# Reading a nanobody interface on DesR

The surface this nanobody covers is a patchwork of helices and loops, with exposed backbone, small nonpolar side chains and charged groups. It belongs to DesR, a two-component system response regulator from Arthrobacter.

Target sequence, possibly a single domain: MSIRLVIADDQALVRGALAALLGLEPDIEVVAELGDGTGVAAAVVEHSADVAMLDVEMPGLDGISAAAAVRRAAPSCRVLMVTTFGRPGYLKRAMQAGASGFVVKDTPARQLAEAVRRVHQGLRVVDPVLAAESLTAGDSPLTEREGEVLKAAYDGGTVADIAKSAMLSEGTVRNYLSAAMAKTGGRTRAEAVRIAEDNGWLL

Starting nanobody: QVQLVESGGGLVQAGGSLRLSCAASGFTVSPDYAAWYRQAPGKEREWVAAIKPKIGLKKYADSVKGRFTISRDNAKNTVYLQMNSLKPEDTAVYYCYVLADWEYWGQGTQVTVSA

Computed backbone of the complex, before any changes:
Amino acid sequence: MSIRLVIADDQALVRGALAALLGLEPDIEVVAELGDGTGVAAAVVEHSADVAMLDVEMPGLDGISAAAAVRRAAPSCRVLMVTTFGRPGYLKRAMQAGASGFVVKDTPARQLAEAVRRVHQGLRVVDPVLAAESLTAGDSPLTEREGEVLKAAYDGGTVADIAKSAMLSEGTVRNYLSAAMAKTGGRTRAEAVRIAEDNGWLL
Amino acid sequence: QVQLVESGGGLVQAGGSLRLSCAASGFTVSPDYAAWYRQAPGKEREWVAAIKPKIGLKKYADSVKGRFTISRDNAKNTVYLQMNSLKPEDTAVYYCYVLADWEYWGQGTQVTVSA
Repeated sequence: MSIRLVIADDQALVRGALAALLGLEPDIEVVAELGDGTGVAAAVVEHSADVAMLDVEMPGLDGISAAAAVRRAAPSCRVLMVTTFGRPGYLKRAMQAGASGFVVKDTPARQLAEAVRRVHQGLRVVDPVLAAESLTAGDSPLTEREGEVLKAAYDGGTVADIAKSAMLSEGTVRNYLSAAMAKTGGRTRAEAVRIAEDNGWLL
Repeated sequence: QVQLVESGGGLVQAGGSLRLSCAASGFTVSPDYAAWYRQAPGKEREWVAAIKPKIGLKKYADSVKGRFTISRDNAKNTVYLQMNSLKPEDTAVYYCYVLADWEYWGQGTQVTVSA
């Protein structure tokens, strides 16, 4: 019988292309397409999906959070992460969230279909270059709070804005920013964010 | 049982304001994520705003930044969306979403902005 596939990607053209190309495979049936991570777990349950193919970076609920929701709701459904940016930190977080595979979006369609088949069989599928980079990069040096505060500053938040939003003192926010900058090695907030994003420490 | 009850929708003239509420009950675990989505006729449901309740961090879609404010009252277990400077393009059914032990959606509340 066909592998029942759910696809979630916020870019409508990419999502449609993946669905069309994978739907050409005789053993793969795309049963739902979603534009972000919300609703993925429910769609997996509703359509009895065997595999969920999830983009990492989506507005609203990200793909790694969606993967964790799928694992809790439908443990037999395998999760394959597909990303524009193969950042080492994303790989580690995705595997910790219960993903069975992690590949980049520009992987040829035949290889994406094979990744779907392999994760459905219970195998792990990881881009070998990214796997090697993940081994050398190590864990994120940032705590969850440090990452969220750094991201908020990048999105244009002042210390006062972040403090109000997070219900923290401005002094506490400055301490989180200083720690994040020291841990990333960034000399500016913009550089610290860039380093953290390139390593996949922010989401 | 978990329930999300939305209120505060209605008809308003362009430039006006509305405040949506989403009262949550029945949770045994604190939510990690709460959000507002909207769906206009013939369009896909789209993300509007989100809050991570444990740290209070807020995010907004570009189309609503500066006009909408998401907030949460932890004591009342209620998420709010303050909508100012409303435009006809904001006309949609607005849905509350909460991620805790599971994904939960409200039934939606209609917001109509007349020119």

All structures and binding effects here are computed, not measured. Residues are numbered sequentially along each chain, without an antibody numbering scheme. Substitutions are always in the binder, and each design is compared with the parent sequence, the best one so far.

## Design 1

Is it true that p.Lys58Arg + p.Tyr97Asn would leave binding unaffected?

Prediction: No, binding would drop sharply.

In the parent, CDR2's Lys58 only grazes target Ser165, while CDR3's Tyr97 rests against target Thr38. The variant has no reliable pose. Losing the aromatic ring may matter more than exchanging two positive residues, but the effects cannot be separated.

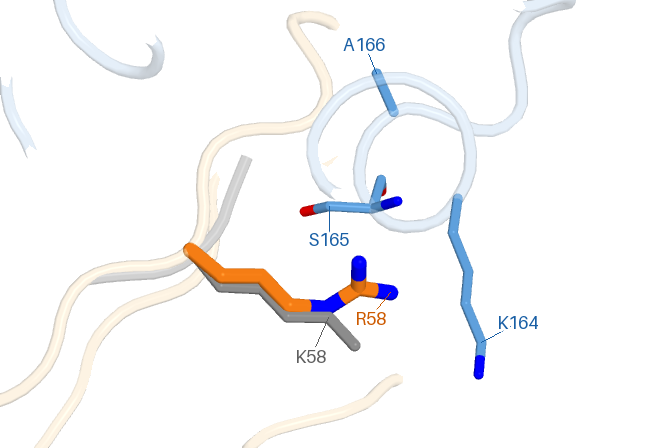
p.Lys58Arg laid onto the parent's pose near target Lys164, Ser165 and Ala166, with the old side chain gray, the new one orange and target residues blue. Dashes in these pictures mark polar contacts in a single prediction; the text goes by what most predictions agree on, which may be fewer bonds.

## Design 2

If the binder carried p.Tyr33Ile + p.Ala100Ser, would binding get stronger?

Prediction: No, it would weaken.

CDR1's Tyr33 lies against target Gly60 and Leu61 and hydrogen-bonds to their backbone, which an isoleucine side chain cannot do. CDR3's Ala100 bonds to target Arg72 through its own backbone, which serine could in principle preserve. The new pose is uncertain, so blame stays unassigned.

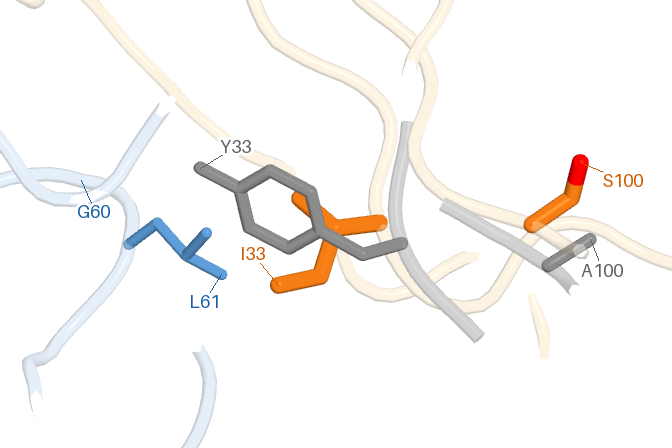
p.Tyr33Ile + p.Ala100Ser, with target Gly60 and Leu61.

## Design 3

Is p.Tyr33Asp a better or worse binder to order than the parent sequence?

Prediction: Much worse.

No dependable pose emerges, but this substitution isolates position 33. Aspartate is short and charged, so it probably replaces neither the ring's contact with target Gly60 and Leu61 nor the hydroxyl's reach to their backbone.

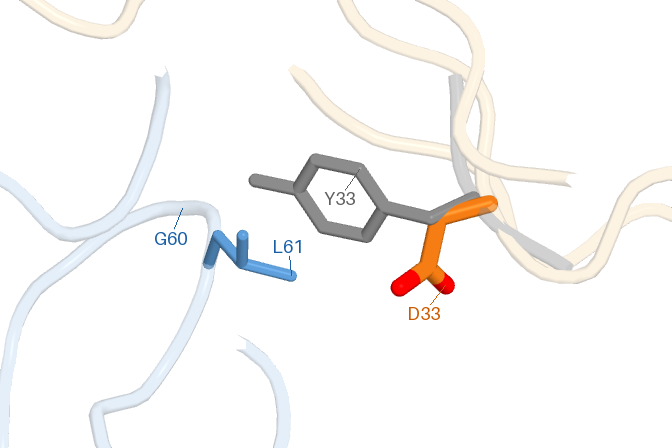
p.Tyr33Asp beside target Gly60 and Leu61.

## Design 4

Does p.Leu57Tyr + p.Glu103Gln show enhanced affinity?

Prediction: No, it is greatly diminished.

CDR2's Leu57 sits against target Glu148 and Ala152, and CDR3's Glu103 hydrogen-bonds to the backbone of target Gly39, Ala41 and Ala42. Backbone NH groups near the start of a helix welcome a negative charge, which glutamine lacks. With the pose unresolved, tyrosine's bulk is also a suspect.

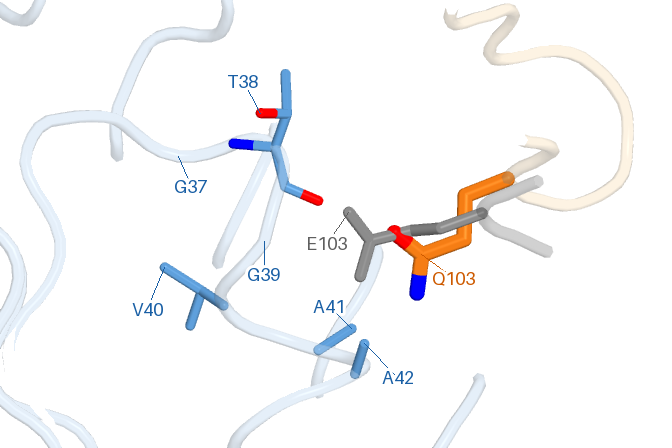
p.Glu103Gln beside target Gly39, Ala41 and Ala42.

## Design 5

How does p.Leu99Asp + p.Glu103Phe fare against the target?

Prediction: It fares far worse.

CDR3's Leu99 makes a nonpolar contact with target Leu61, a poor neighbor for aspartate. Phenylalanine cannot accept Glu103's hydrogen bonds. Either mismatch could explain why the variant finds no convincing pose.

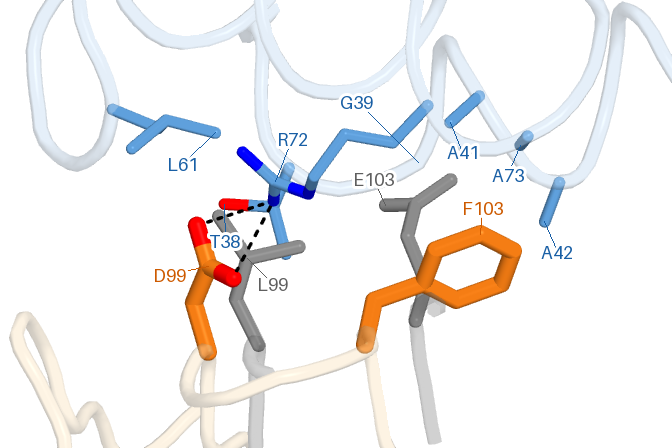
p.Leu99Asp + p.Glu103Phe among target Gly39, Ala41, Ala42 and Leu61.

## Design 6

Would p.Leu99Arg + p.Trp102Ala leave binding as it is?

Prediction: No, binding would fall steeply.

Arginine puts a charge where Leu99 meets target Leu61, and alanine removes the broad CDR3 ring that covers target Ala73. Both plausibly cost nonpolar contact, though no trustworthy pose shows how.

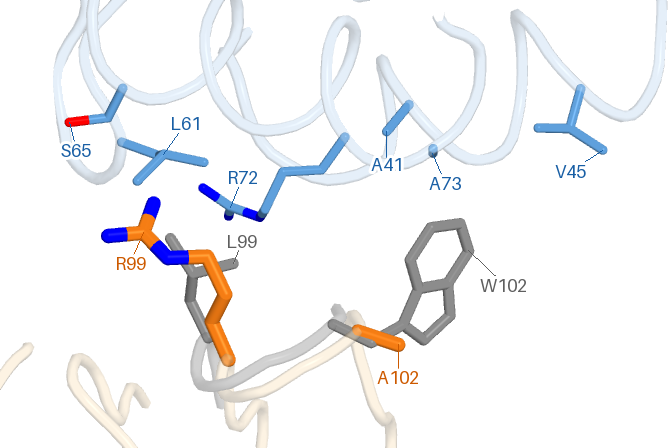
p.Leu99Arg + p.Trp102Ala near target Leu61, Arg72 and Ala73.

## Design 7

With p.Leu99Ser alone, would binding get stronger?

Prediction: No, it would weaken greatly.

Serine is small and uncharged, yet the pose is again uncertain. Removing Leu99 is therefore costly even without adding a charge, probably because its contact with target Leu61 helps anchor CDR3.

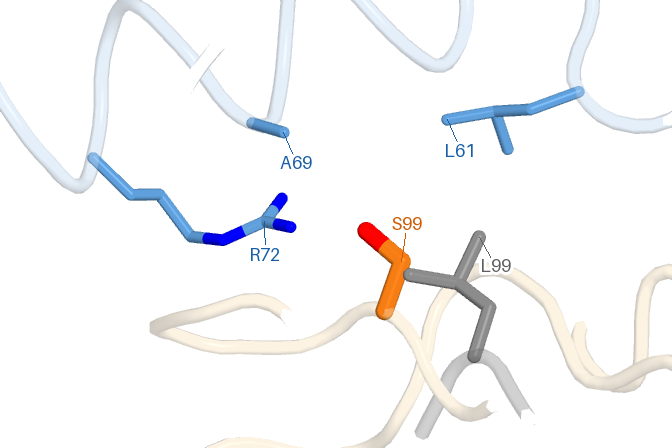
p.Leu99Ser near target Leu61, Ala69 and Arg72.

## Design 8

Would p.Leu57Tyr + p.Glu103Leu be a better or worse choice than the parent sequence?

Prediction: Far worse.

Leucine's side chain offers no hydrogen bonds to the backbone of target Gly39, Ala41 and Ala42. However, Tyr57 is present here as in design 4, and neither design has a reliable pose, so it could contribute to both losses.

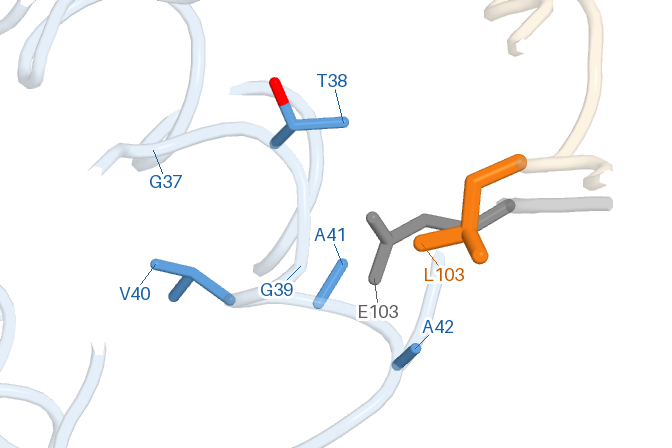
p.Glu103Leu beside target Gly39, Ala41 and Ala42.

## Design 9

Is affinity enhanced in p.Lys54Ile + p.Leu57Arg?

Prediction: Yes, it is enhanced.

In CDR2, Lys54 only brushes the like-charged target Arg145, whereas Ile54 nestles against target Glu144, Arg145 and Glu148. Arg57 keeps leucine's contact with target Ala152 and adds contact with Lys151, a salt bridge to Glu148 and a hydrogen bond to Leu203's backbone.

Neighbors adjust too. Binder Lys52 bonds to target Leu203's backbone, and binder Ile55 trades target Arg145 for Val149 and a backbone hydrogen bond to Ser165. Better packing and charge pairing may both help. This becomes the parent sequence.

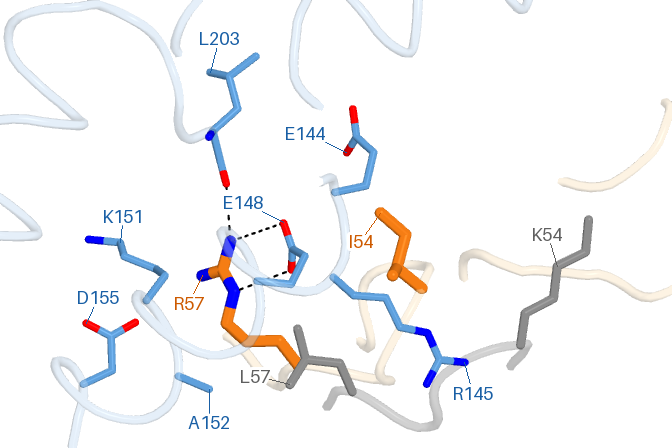
p.Lys54Ile + p.Leu57Arg with target Glu144, Arg145, Glu148, Lys151, Ala152 and Leu203.

## Design 10

How does p.Ile55Trp fare?

Prediction: It fares worse.

Ile55 fits against target Glu148, Val149 and Ala166. Tryptophan touches target Arg145 and Glu148 but gives up Val149, Ala166 and the backbone bond to Ser165. Binder Ile54 also loses its packing, suggesting that the large ring displaces the loop.

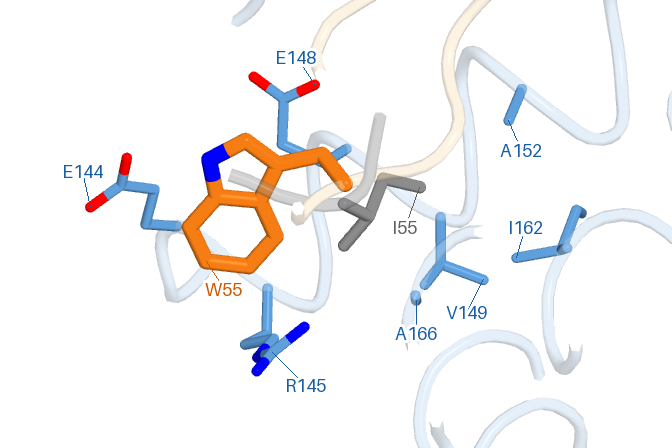
p.Ile55Trp among target Arg145, Glu148, Val149 and Ala166.

## Design 11

Is it true that p.Pro31Asp would make no difference to binding?

Prediction: No, binding would rise.

Neither residue at this CDR1 position touches the target steadily. Elsewhere, binder Lys59 gains a hydrogen bond to target Gly60's backbone. Removing proline's constraint may let the binder settle differently, though that is only an inference. The substitution joins the parent sequence.

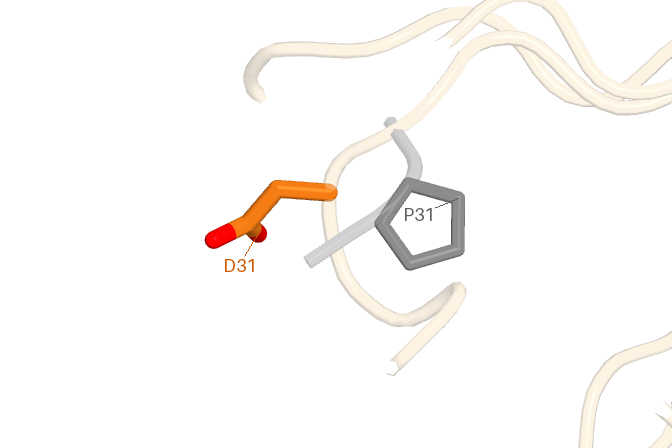
p.Pro31Asp, with the old binder laid onto the new pose and no target residue close enough to draw.

## Design 12

If the binder carried p.Val29Ile + p.Asp32Lys, would it hold the target more tightly?

Prediction: Yes, binding would strengthen.

Both CDR1 positions lack steady target contact before and after. Binder Tyr33 even stops packing against target Gly60, and binder Ile54 against target Glu148, so the contacts do not explain the gain. Both substitutions are carried forward.

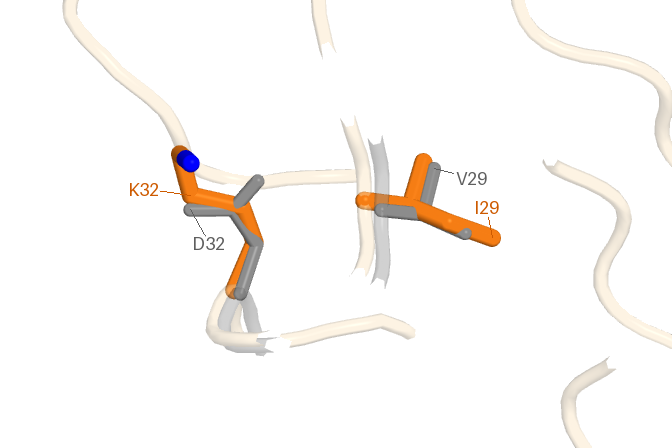
p.Val29Ile + p.Asp32Lys, with no target residue close enough to draw.

## Design 13

Is p.Tyr33Ile + p.Ile55Leu a better or worse candidate to order?

Prediction: Much worse.

Ile33 still touches target Leu61 but loses tyrosine's hydrogen bonds. Leu55, branched differently from isoleucine, misses target Val149 and the backbone bond to Ser165. The salt bridge from binder Lys52 to target Glu148 also disappears. Staying hydrophobic seems insufficient, although the two substitutions are not tested separately.

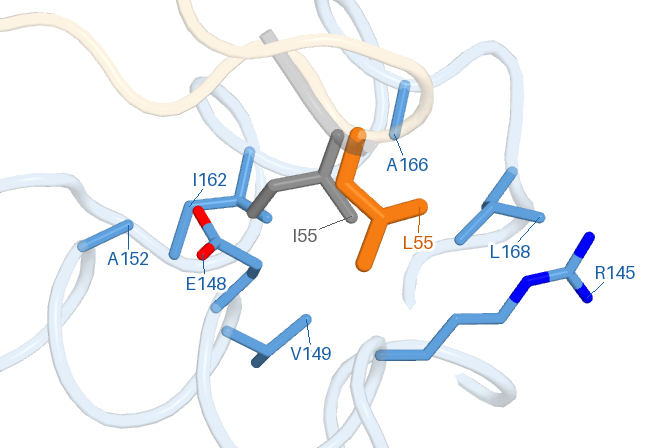
p.Ile55Leu among target Arg145, Glu148, Val149 and Ala166.

## Design 14

Does p.Ile55Tyr + p.Glu103Ser show higher affinity than the parent sequence?

Prediction: No, far lower.

Tyr55 retains target Glu148, Val149 and Ala166 but loses Arg145 and the bond to Ser165. Short Ser103 bonds to target Thr38's backbone in place of Gly39, Ala41 and Ala42, and binder Trp102 leaves target Ala42. A new bond from binder Tyr97 to target Thr38's backbone apparently cannot compensate.

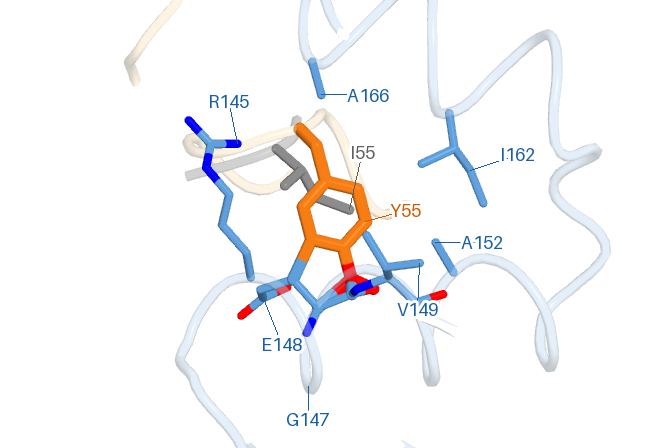
p.Ile55Tyr among target Arg145, Glu148, Val149 and Ala166.

## Design 15

How does p.Ile55Leu + p.Arg57Lys compare with the parent sequence?

Prediction: It fares far worse.

Leu55 again loses the bond to target Ser165. In the current parent, Arg57 forms salt bridges with target Glu148 and Asp155 and bonds to Leu203's backbone. Lys57 keeps none of these and sits near the like-charged target Lys151. Arginine's broad guanidinium group probably matters beyond its charge, but Leu55 may share the blame.

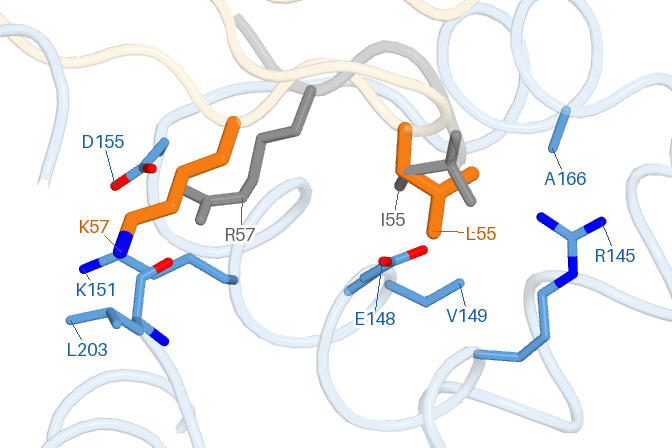
p.Ile55Leu + p.Arg57Lys with target Glu148, Val149, Lys151, Asp155 and Leu203.

## Design 16

Would p.Leu99Ile leave binding unaffected?

Prediction: No, binding would drop sharply.

Leu99 packs against target Leu61 and Ala69, while isoleucine only skims these and target Arg72. The two side chains have the same atoms, so this spot appears to select for shape as well as hydrophobicity.

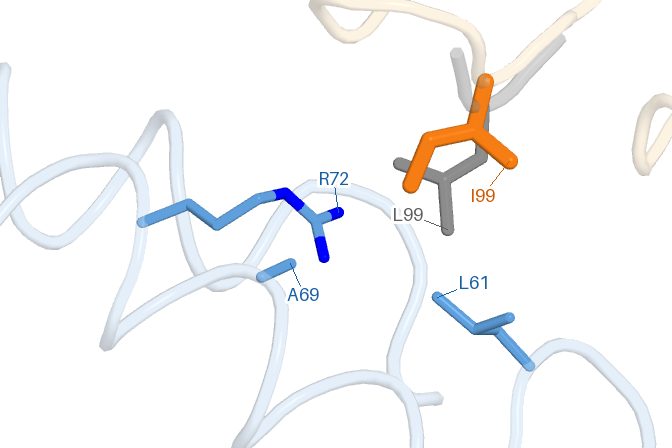
p.Leu99Ile near target Leu61, Ala69 and Arg72.

## What this target wants from a binder

The best sequence is design 12, carrying p.Val29Ile + p.Pro31Asp + p.Asp32Lys + p.Lys54Ile + p.Leu57Arg. It is predicted to bind far better than the start, with a confidently modelled interface.

Final nanobody: QVQLVESGGGLVQAGGSLRLSCAASGFTISDKYAAWYRQAPGKEREWVAAIKPIIGRKKYADSVKGRFTISRDNAKNTVYLQMNSLKPEDTAVYYCYVLADWEYWGQGTQVTVSA

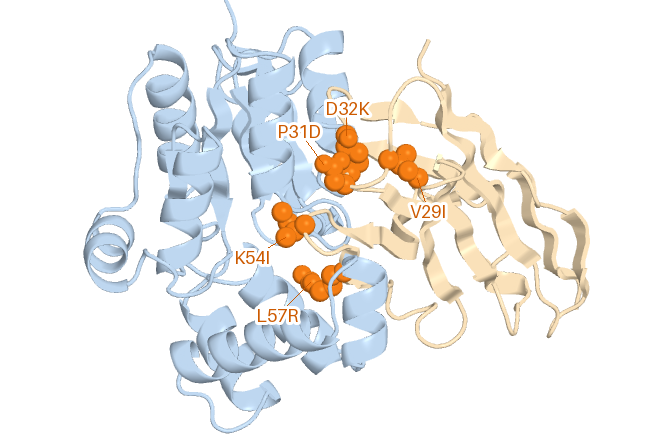
The final complex, with the target pale blue, the binder pale orange and side chains that differ from the start as orange spheres.

Around target Gly60, Leu61 and Ala69, the predictions favor binder Tyr33 for packing and hydrogen bonding, and Leu99 for its nonpolar shape. Near target Thr38 through Ala42, they favor keeping Glu103 as a hydrogen-bond acceptor, supported by aromatic Tyr97 and Trp102, although these three change only in paired substitutions. Framework Tyr37, Trp47 and Trp105 also make contact but remain untested.

Along the target helix bearing Glu148, the predictions favor compact, branched Ile54 and Ile55 in the binder, with Lys52 and Arg57 pairing with the target's acidic groups. The favored CDR1 residues Ile29, Asp31 and Lys32 make no steady contact, so any benefit is presumably indirect.

The predictions argue against bulky rings at binder position 55, polar or charged residues at 99, and losing hydrogen bonds at 33 or 103. Even conservative substitutions deserve caution: isoleucine at 99 is predicted to be costly alone, and leucine at 55 and lysine at 57 appear only in designs predicted to bind far worse.